Engineer: The target is a monooxygenase from Actinomycetes: MSAAESAMSSGESVGPVLHATPFARTVISAIRDENEQVVVQDEGAYLRVLAPRICRLSRAGLEAATGVAVRFPGELEVVMSSFTGIMQLTEDDAVWRLAGEPS

The starting design is a minibinder of 79 residues: MEINGVRIYMEPVGSFISDEGFVYFIVYVLLRDLETGKEEEMYHLLPIPKEELKNWKEIFREKLEEARRFFIKDFLRRR

This is the structural model for those sequences.
């Protein structure tokens, strides 16, 4: 059982749930590059992305994965159906963290 | 609401405007498996196009009920 799966059992995993589009899979690739212990649960129409305690995604990381400029966070918001944790979005970063975790 | 030993609670907690032409309503979702006591928490995003905001309450109610059915069904499937 991975750390993310253990955190899920204890209610400590966080991250976005994305519509299963090609862009969302690129978002997931960028998330895997910036975070350790990422679990992706493929639910067909949705992809659940979970990391223990904190999940980070930067505009720079996403643009590196796509190879083109991205309207951030707008294009992320369009493909994100839900999320676990406290979400903070800026023009440069998206962060999901457990309540009470330092920013 | 309870279906097949699963209880769901949903509460609107905020909203934000996107440059992509939508207002997103943020809904807190709590699911509980009454047999095991296992819980899941998440925040669900309900988009409403800006041009439909004059009717947002009815649209929100419809989308919320659709989301409620989806979350219960999905939780039971993953049980």
């Amino acid at each position: 059982m991975s750390a993310a799966e253990s955190a899920m059992s204890s209610g400590e995993s966080v991250g976005p749930v994305l519509h299963a589009t090609p862009f969302a899979r690129t978002v997931i690739s960028a998330i895997r590059d910036e975070n350790e212990q990422v679990v992706v649960q493929d639910e067909g129409a949705y992809l659940r992305v979970l990391a223990p305690r904190i999940c980070r995604l930067s505009r720079a990381g996403l643009e590196a994965a796509t190879g083109v400029a991205v309207r951030f966070p707008g294009e992320l918001e369009v493909v994100m159906s839900s999320f676990t944790g406290i979400m903070q979005l800026t023009e440069d970063d998206a962060v999901w963290r457990l309540a009470g975790e330092p920013s | 609401m309870e279906i097949n030993g699963v209880r769901i609670y949903m509460e609107p907690v905020g909203s934000f405007i996107s440059d992509e032409g939508f207002v997103y309503f943020i809904v807190y979702v709590l699911l509980r498996d009454l047999e095991t006591g296992k819980e899941e928490e998440m925040y669900h995003l309900l988009p409403i196009p800006k041009e439909e905001l004059k009717n947002w309450k009815e649209i929100f109610r419809e989308k919320l009920e659709e989301a409620r059915r989806f979350f219960i069904k999905d939780f039971l499937r993953r049980r």

Where do they meet?

Analyst: The structures are modelled, and every verdict on binding is a prediction drawn from them, not a measurement. The binder's fourth strand pairs with the target strand carrying S81 and F83. Binder residues F16, S18, E20 and Y24 gather around a helical stretch of the target containing G74, E77 and V78, while the binder's helix lies by target E43, Y46 and R48.

Engineer: The first candidate changes the binder's S to G at position 18 and L to I at position 31. S18, in a loop, hydrogen-bonds to target E77; L31, on the third strand, has no lasting target contact. I only have budget for candidates that improve binding. Does this qualify?

Analyst: It qualifies; predicted binding goes up, and both changes carry forward. G18 only grazes target E77, but binder D19 now meets target P73 and hydrogen-bonds to the G74 backbone, and binder F16 reaches target M87. Glycine may let the loop settle closer, though neither change is tested alone.

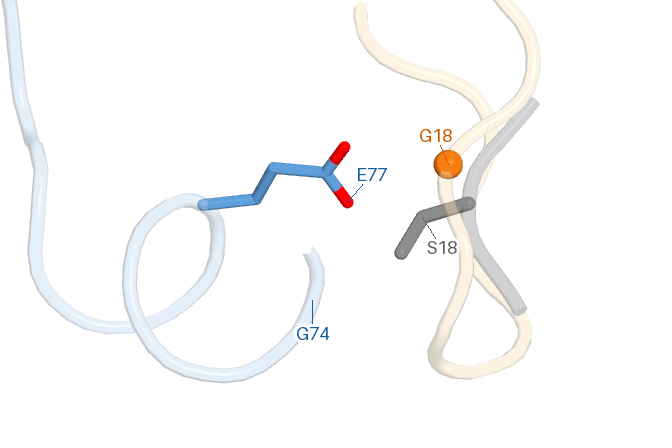
S to G at binder position 18 is shown near target G74 and E77, with the old side chain gray, the new residue orange and the target's residues blue. Each close-up shows one of several predicted models, with close polar atoms joined by dashes; the discussion ignores those that don't recur across predictions.

Engineer: Binder L45 rests against target M80 and F83 and pairs with the S81 backbone, while binder R78 sits near the like charge of target R48. Does L to Y at position 45, with R to H at position 78, weaken binding?

Analyst: Yes, predicted binding falls far below that of the best design so far. No reliable placement emerges. Tyrosine may be too bulky for the leucine's spot, but the histidine could also be responsible.

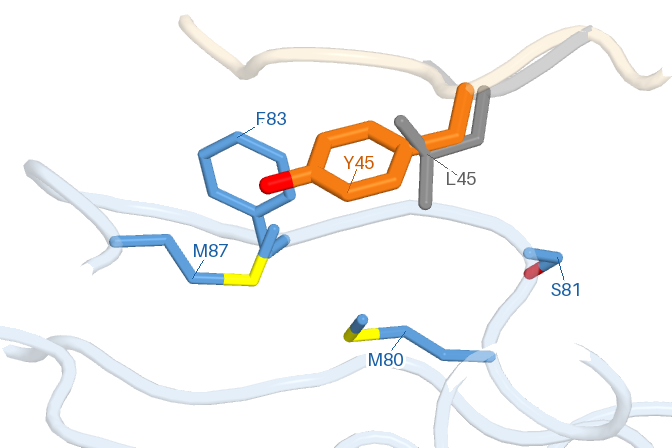
L to Y at position 45 is overlaid on the earlier pose beside target M80, S81 and F83.

Engineer: Suppose F to Y at position 16 were present, where the ring on the binder's second strand touches target E77 and M87. Would this be a poorer binder?

Analyst: Yes, a much poorer one is predicted. Y16 stays against target E77 and hydrogen-bonds to it, but leaves M87. Binder D19 also loses target P73, and binder L45 loses target F83. Accommodating the hydroxyl may shift the wider interface.

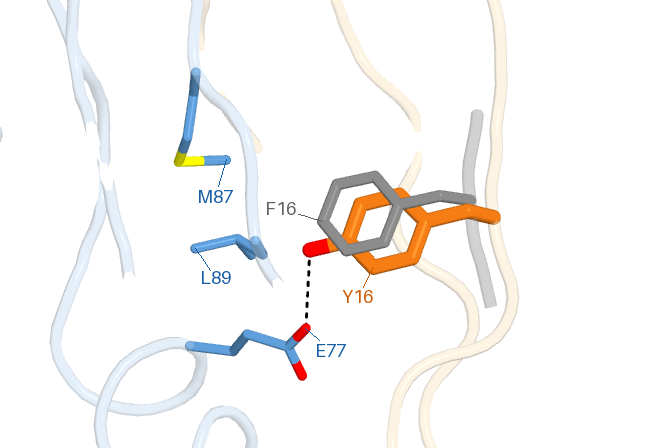
F to Y at position 16 appears with target E77, M87 and L89.

Engineer: Binder Y24, on the third strand, also leans on target E77. Does Y to I at position 24 help or hurt?

Analyst: It hurts badly in the prediction, leaving the binder's position uncertain. A short, branched side chain probably cannot replace the ring's broad face.

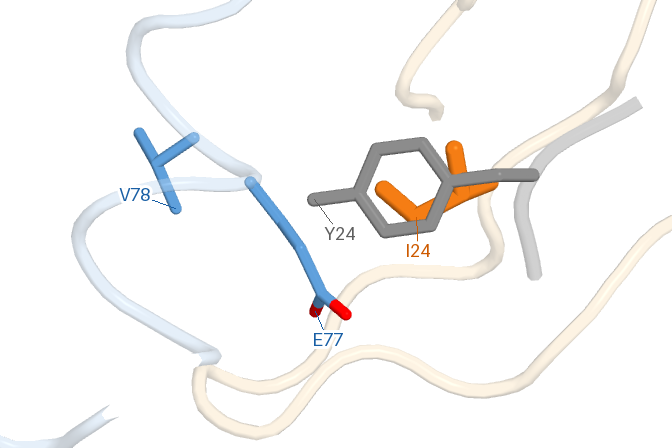
Y to I at position 24 is shown beside target E77 and V78.

Engineer: Take Y to R at position 24, replacing that same ring, plus K to R at position 63, a binder helix site with no regular target contact. Does the pair qualify for my budget?

Analyst: It doesn't; computed binding drops sharply, with no dependable bound arrangement. Arginine might seem a natural partner for target E77, but charge may be no substitute for the ring. The second change prevents a firm assignment.

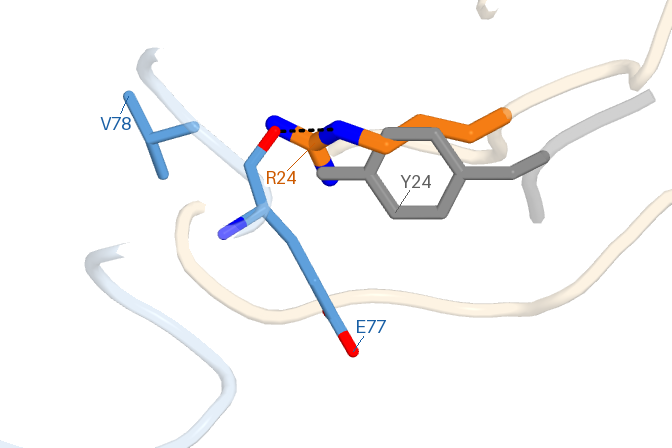
Y to R at position 24 is drawn with target E77 and V78.

Engineer: On the binder's fourth strand, E41 brushes target T84, and H44 touches target S81 and hydrogen-bonds to its backbone. Does E to Y at position 41, with H to Q at position 44, weaken binding?

Analyst: No, predicted binding looks about the same, and the pair is not kept. Y41 lies against target T84 and hydrogen-bonds to the G85 backbone. Q44 retains the bond to target S81 but loses the packing, so gains and losses may cancel.

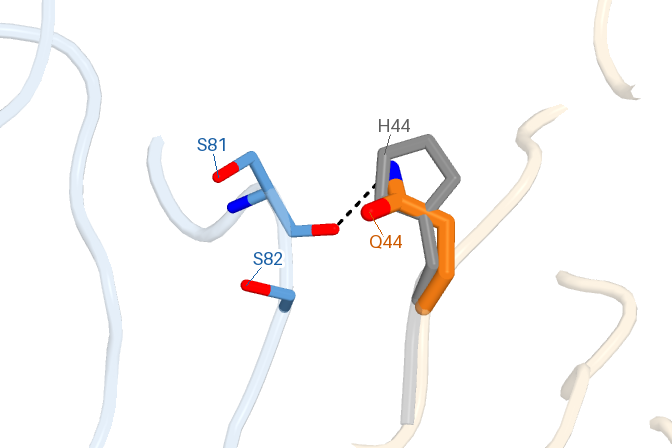
H to Q at position 44 appears beside target S81 and S82.

Engineer: Binder Y43 lies against target F83, and their backbones share a hydrogen bond. With Y to T at position 43, would the design bind more poorly?

Analyst: Yes, far more poorly by prediction, and the model cannot place it with confidence. Threonine generally suits strands, so the loss suggests that the large side chain matters alongside backbone pairing.

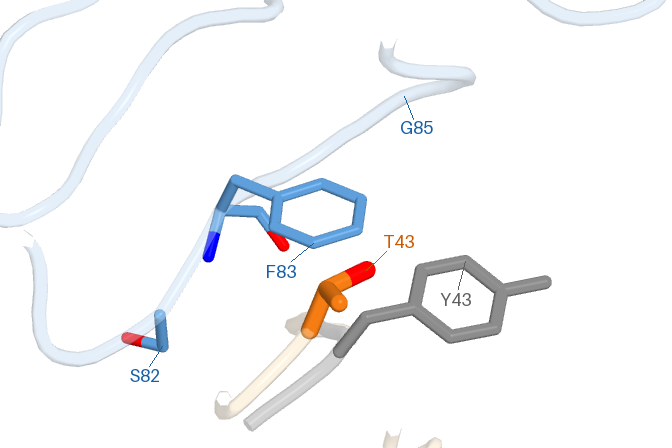
Y to T at position 43 is overlaid on the earlier pose near target S82, F83 and G85.

Engineer: In the binder's loop, E20 forms a salt bridge with target R71 and touches R71, G74 and V78. Does E to D at position 20 help or hurt?

Analyst: It is predicted to hurt greatly, and no trustworthy complex results. Aspartate keeps the charge but is one carbon shorter, so reach is the likely problem.

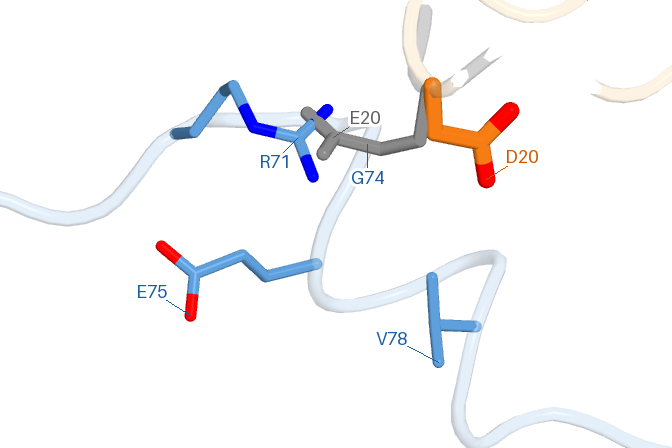
E to D at position 20 is shown among target R71, G74, E75 and V78.

Engineer: Binder G18 hardly meets target E77. Does G to H at position 18 earn a place in my budget?

Analyst: It doesn't; expected binding goes down steeply, and the binding geometry is unresolved. A ring may crowd the loop, or the loop may need a backbone shape that glycine adopts more easily.

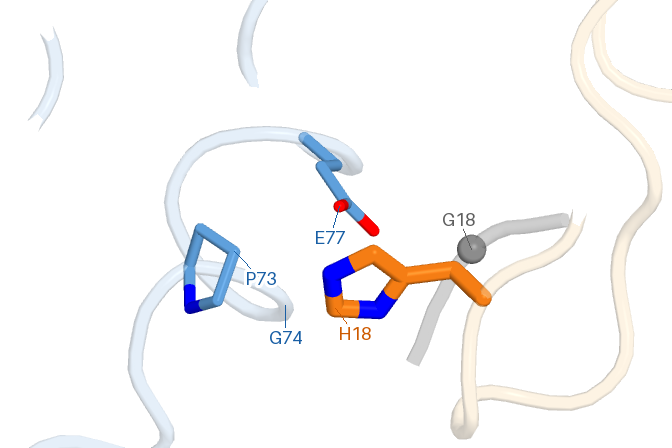
G to H at position 18 is overlaid on the earlier pose by target P73, G74 and E77.

Engineer: Does Y to F at position 24, removing the hydroxyl from the ring against target E77, weaken binding?

Analyst: Yes, the prediction is weaker. F24 keeps target E77 and adds V78, which binder F22 also meets. However, binder F16 loses target M87 and binder D19 loses target P73. The ring seems to preserve docking, while the hydroxyl may tune the fit, though no hydrogen bond explains its advantage.

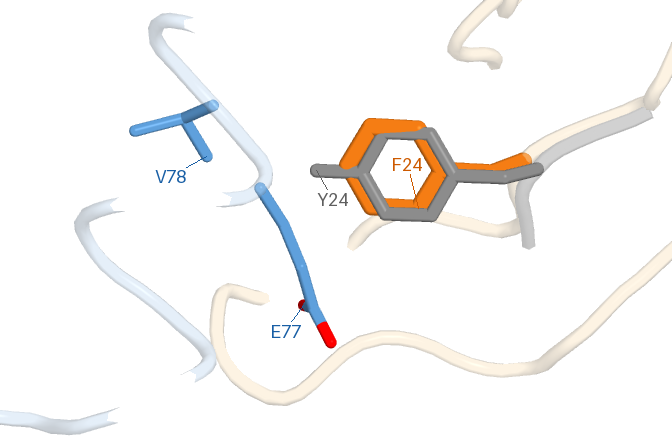
Y to F at position 24 appears with target E77 and V78.

Engineer: Suppose F to Y at position 71 were present, on the binder's helix, where F71 makes no consistent target contact. Would this become a poorer binder?

Analyst: No, a better one is predicted, and it becomes the best design so far. Y71 just skims target S81 and S82. A hydroxyl may suit those polar neighbours, but such light contact doesn't fully explain the gain.

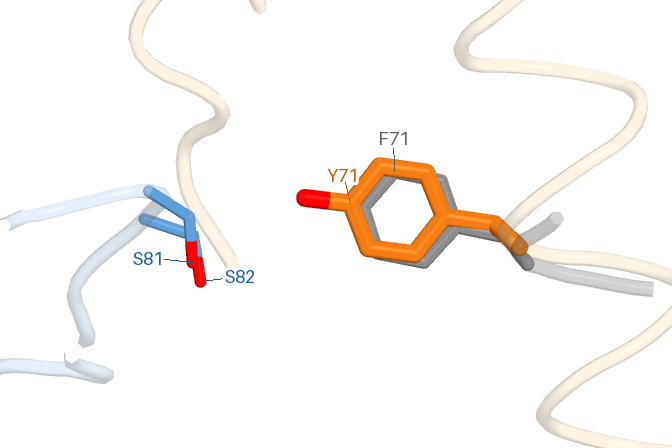
F to Y at binder position 71 is shown near target S81 and S82.

Engineer: Next come G to R at position 18 and D to N at position 19. G18 grazes target E77. D19 touches target G74 and hydrogen-bonds to its backbone, while its own backbone bonds to target E77, leaving two negative charges close together. Does the pair help or hurt?

Analyst: It hurts predicted binding severely, with no convincing docked structure. Histidine's result at position 18 makes the bulky arginine the likelier cause, but asparagine cannot be judged separately.

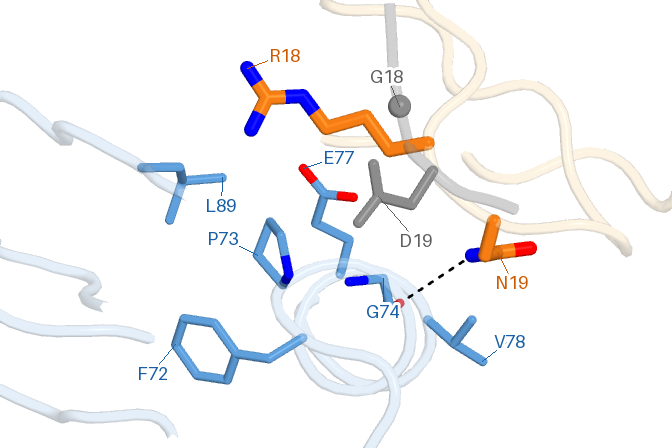
G to R at position 18 and D to N at position 19 are drawn near target P73, G74 and E77.

Engineer: What about D to Q at position 19 alone, replacing that aspartate by target G74 and E77? Does it qualify for the budget?

Analyst: It qualifies; modelled binding rises, making this the best design so far. Q19 keeps both hydrogen bonds and lies against target P73 as well as G74. Removing a negative charge beside target E77 probably eases repulsion, and the extra length may improve packing.

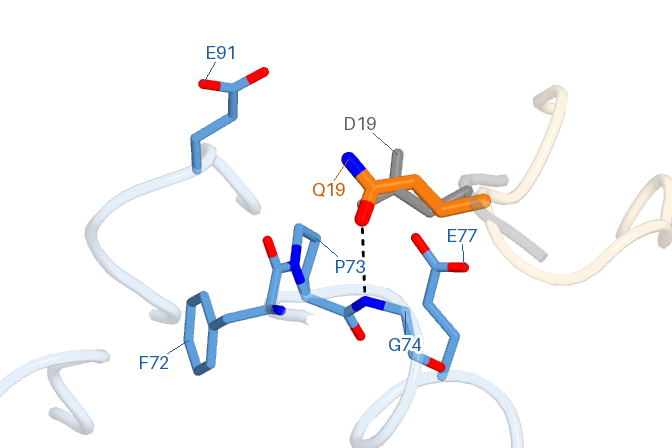
D to Q at position 19 appears with target P73, G74 and E77.

Engineer: Binder F16 still rests on target E77. Does F to T at position 16 weaken binding?

Analyst: Yes, by a wide predicted margin, and the binder has no clear seat. Taken with tyrosine's result, this suggests a need for a large side chain without a polar tip.

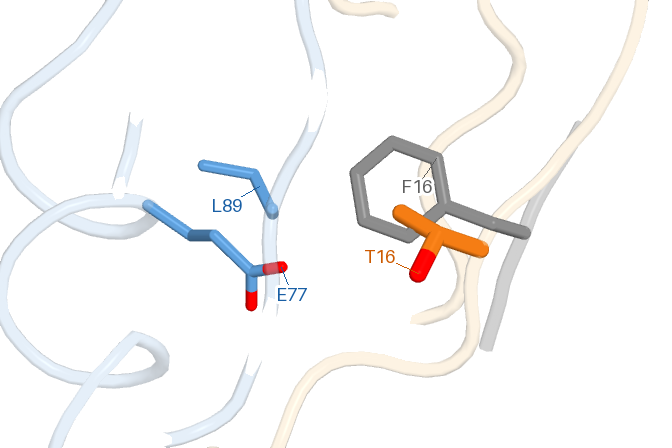
F to T at position 16 is shown beside target E77 and L89.

Engineer: In the best design so far, F22 on the third strand contacts target V78. Would F to M at position 22 make a poorer binder?

Analyst: Yes, a poorer one in the prediction. M22 holds no persistent contact with the target. Although also nonpolar, flexible methionine probably covers the valine less well than a rigid ring.

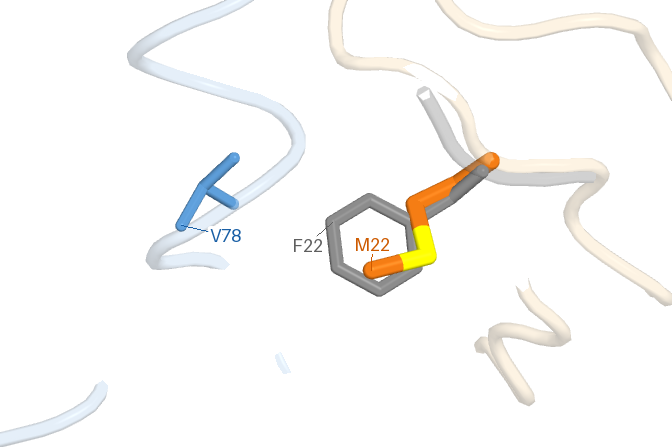
F to M at position 22 is drawn with target V78.

Engineer: Does E to K at position 20 help or hurt? It replaces the glutamate that bridges to target R71 and touches G74 and V78.

Analyst: It hurts computed binding. K20 still reaches target G74 and V78 and forms a salt bridge with E75 instead, while binder F22 loses target V78. Lysine's length may preserve docking where aspartate's does not, but the new bridge apparently fails to repay the losses.

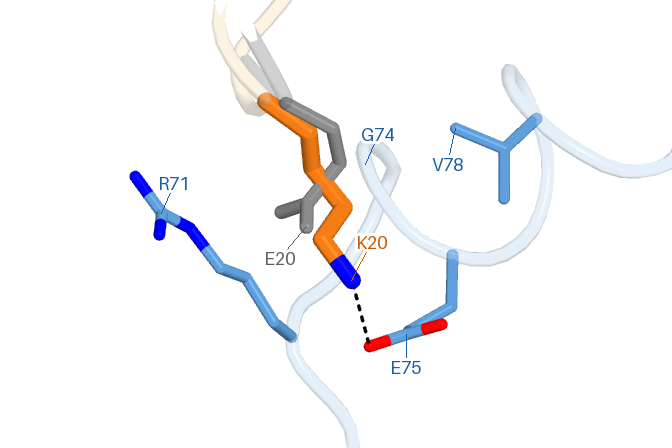
E to K at position 20 appears among target R71, G74, E75 and V78.

Engineer: Combine F to Y at position 16 with Y to I at position 24, changing both rings that lie on target E77. Is that worth my budget?

Analyst: It isn't; predicted binding falls heavily, and the placement is unreliable. Each change is unfavorable alone, and nothing suggests that moving the tyrosine from one site to the other compensates.

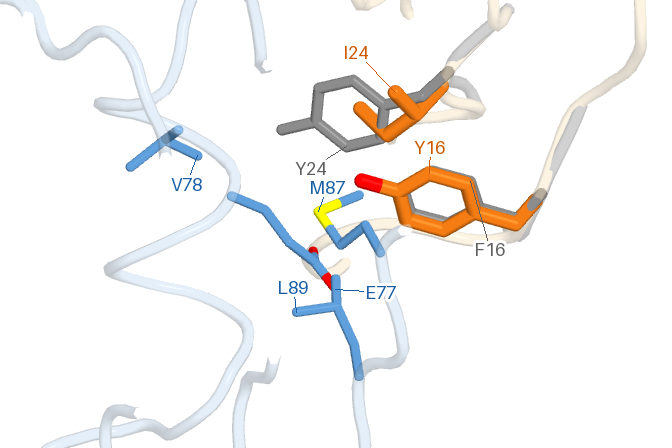
F to Y at position 16 and Y to I at position 24 are overlaid on the earlier pose near target E77, V78 and M87.

Engineer: Binder G18 skims target E77, and binder Y43 pairs with and leans on target F83. Does G to R at position 18, with Y to F at position 43, weaken binding?

Analyst: Yes, drastically in the prediction, with no credible bound geometry. Every large residue tried at position 18 accompanies such a loss, so arginine is suspect. Whether position 43 needs its hydroxyl stays open.

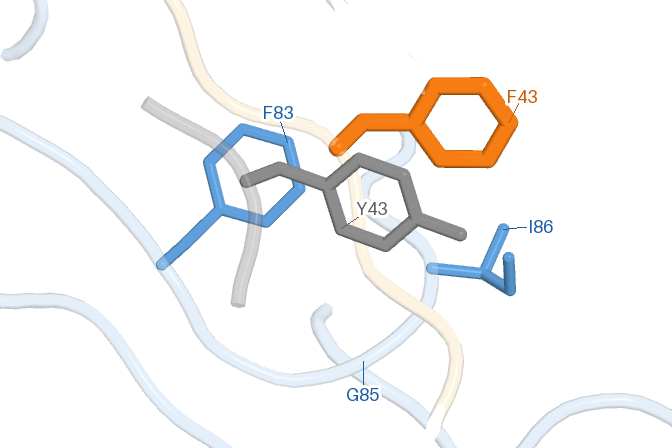
Y to F at position 43 is shown with target F83, G85 and I86.

Engineer: Binder L45 contacts target M80 and F83 and pairs with the S81 backbone. Does L to V at position 45 help or hurt?

Analyst: It is predicted to hurt. V45 keeps the backbone bond and touches target S81, S82 and F83, and binder I26 now meets target F83 too. But contact with target M80 is gone, probably because valine is too short.

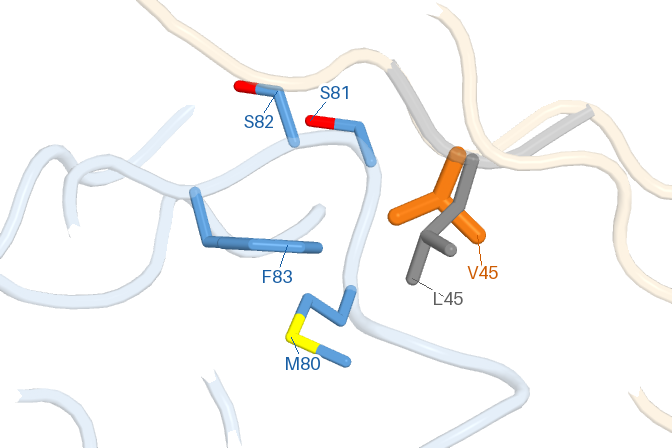
L to V at position 45 appears beside target M80, S81, S82 and F83.

Engineer: Which design is best overall?

Analyst: The one carrying S to G at position 18, D to Q at position 19, L to I at position 31 and F to Y at position 71. Its interface is confidently modelled, and its predicted binding is far better than the starting design's.

Its sequence is: MEINGVRIYMEPVGSFIGQEGFVYFIVYVLIRDLETGKEEEMYHLLPIPKEELKNWKEIFREKLEEARRFYIKDFLRRR

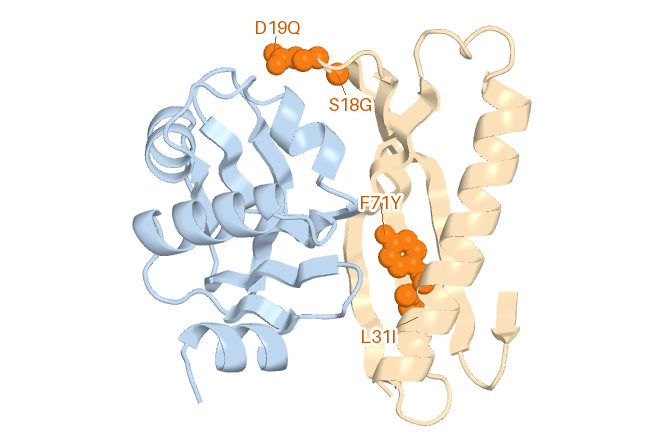
The final complex shows the target in pale blue and the binder in pale orange, with side chains that differ from the start as orange spheres.

Engineer: What does this target want from a binder?

Analyst: The predictions favor a strand paired with target S81 and F83, carrying a large ring at binder position 43 and a leucine at 45 that reaches target M80. They also favor aromatic cover for the target's helical stretch, with binder F16 and Y24 on target E77 and binder F22 on target V78.

In the binder's loop, they favor tiny glycine at 18, neutral glutamine at 19 and glutamate at 20, long enough to reach target R71. On its helix, tyrosine is preferred to phenylalanine at 71. Binder F70 meets target Y46, and binder D74 and R77 form salt bridges with target R48 and E43 respectively, though no candidate tests those three positions.

The predictions argue against bulk at binder position 18, shortening or charge reversal at 20, and losing the rings at 16, 22, 24 or 43. Even adding a hydroxyl at 16 or removing one at 24 is disfavored, despite the new contact each brings.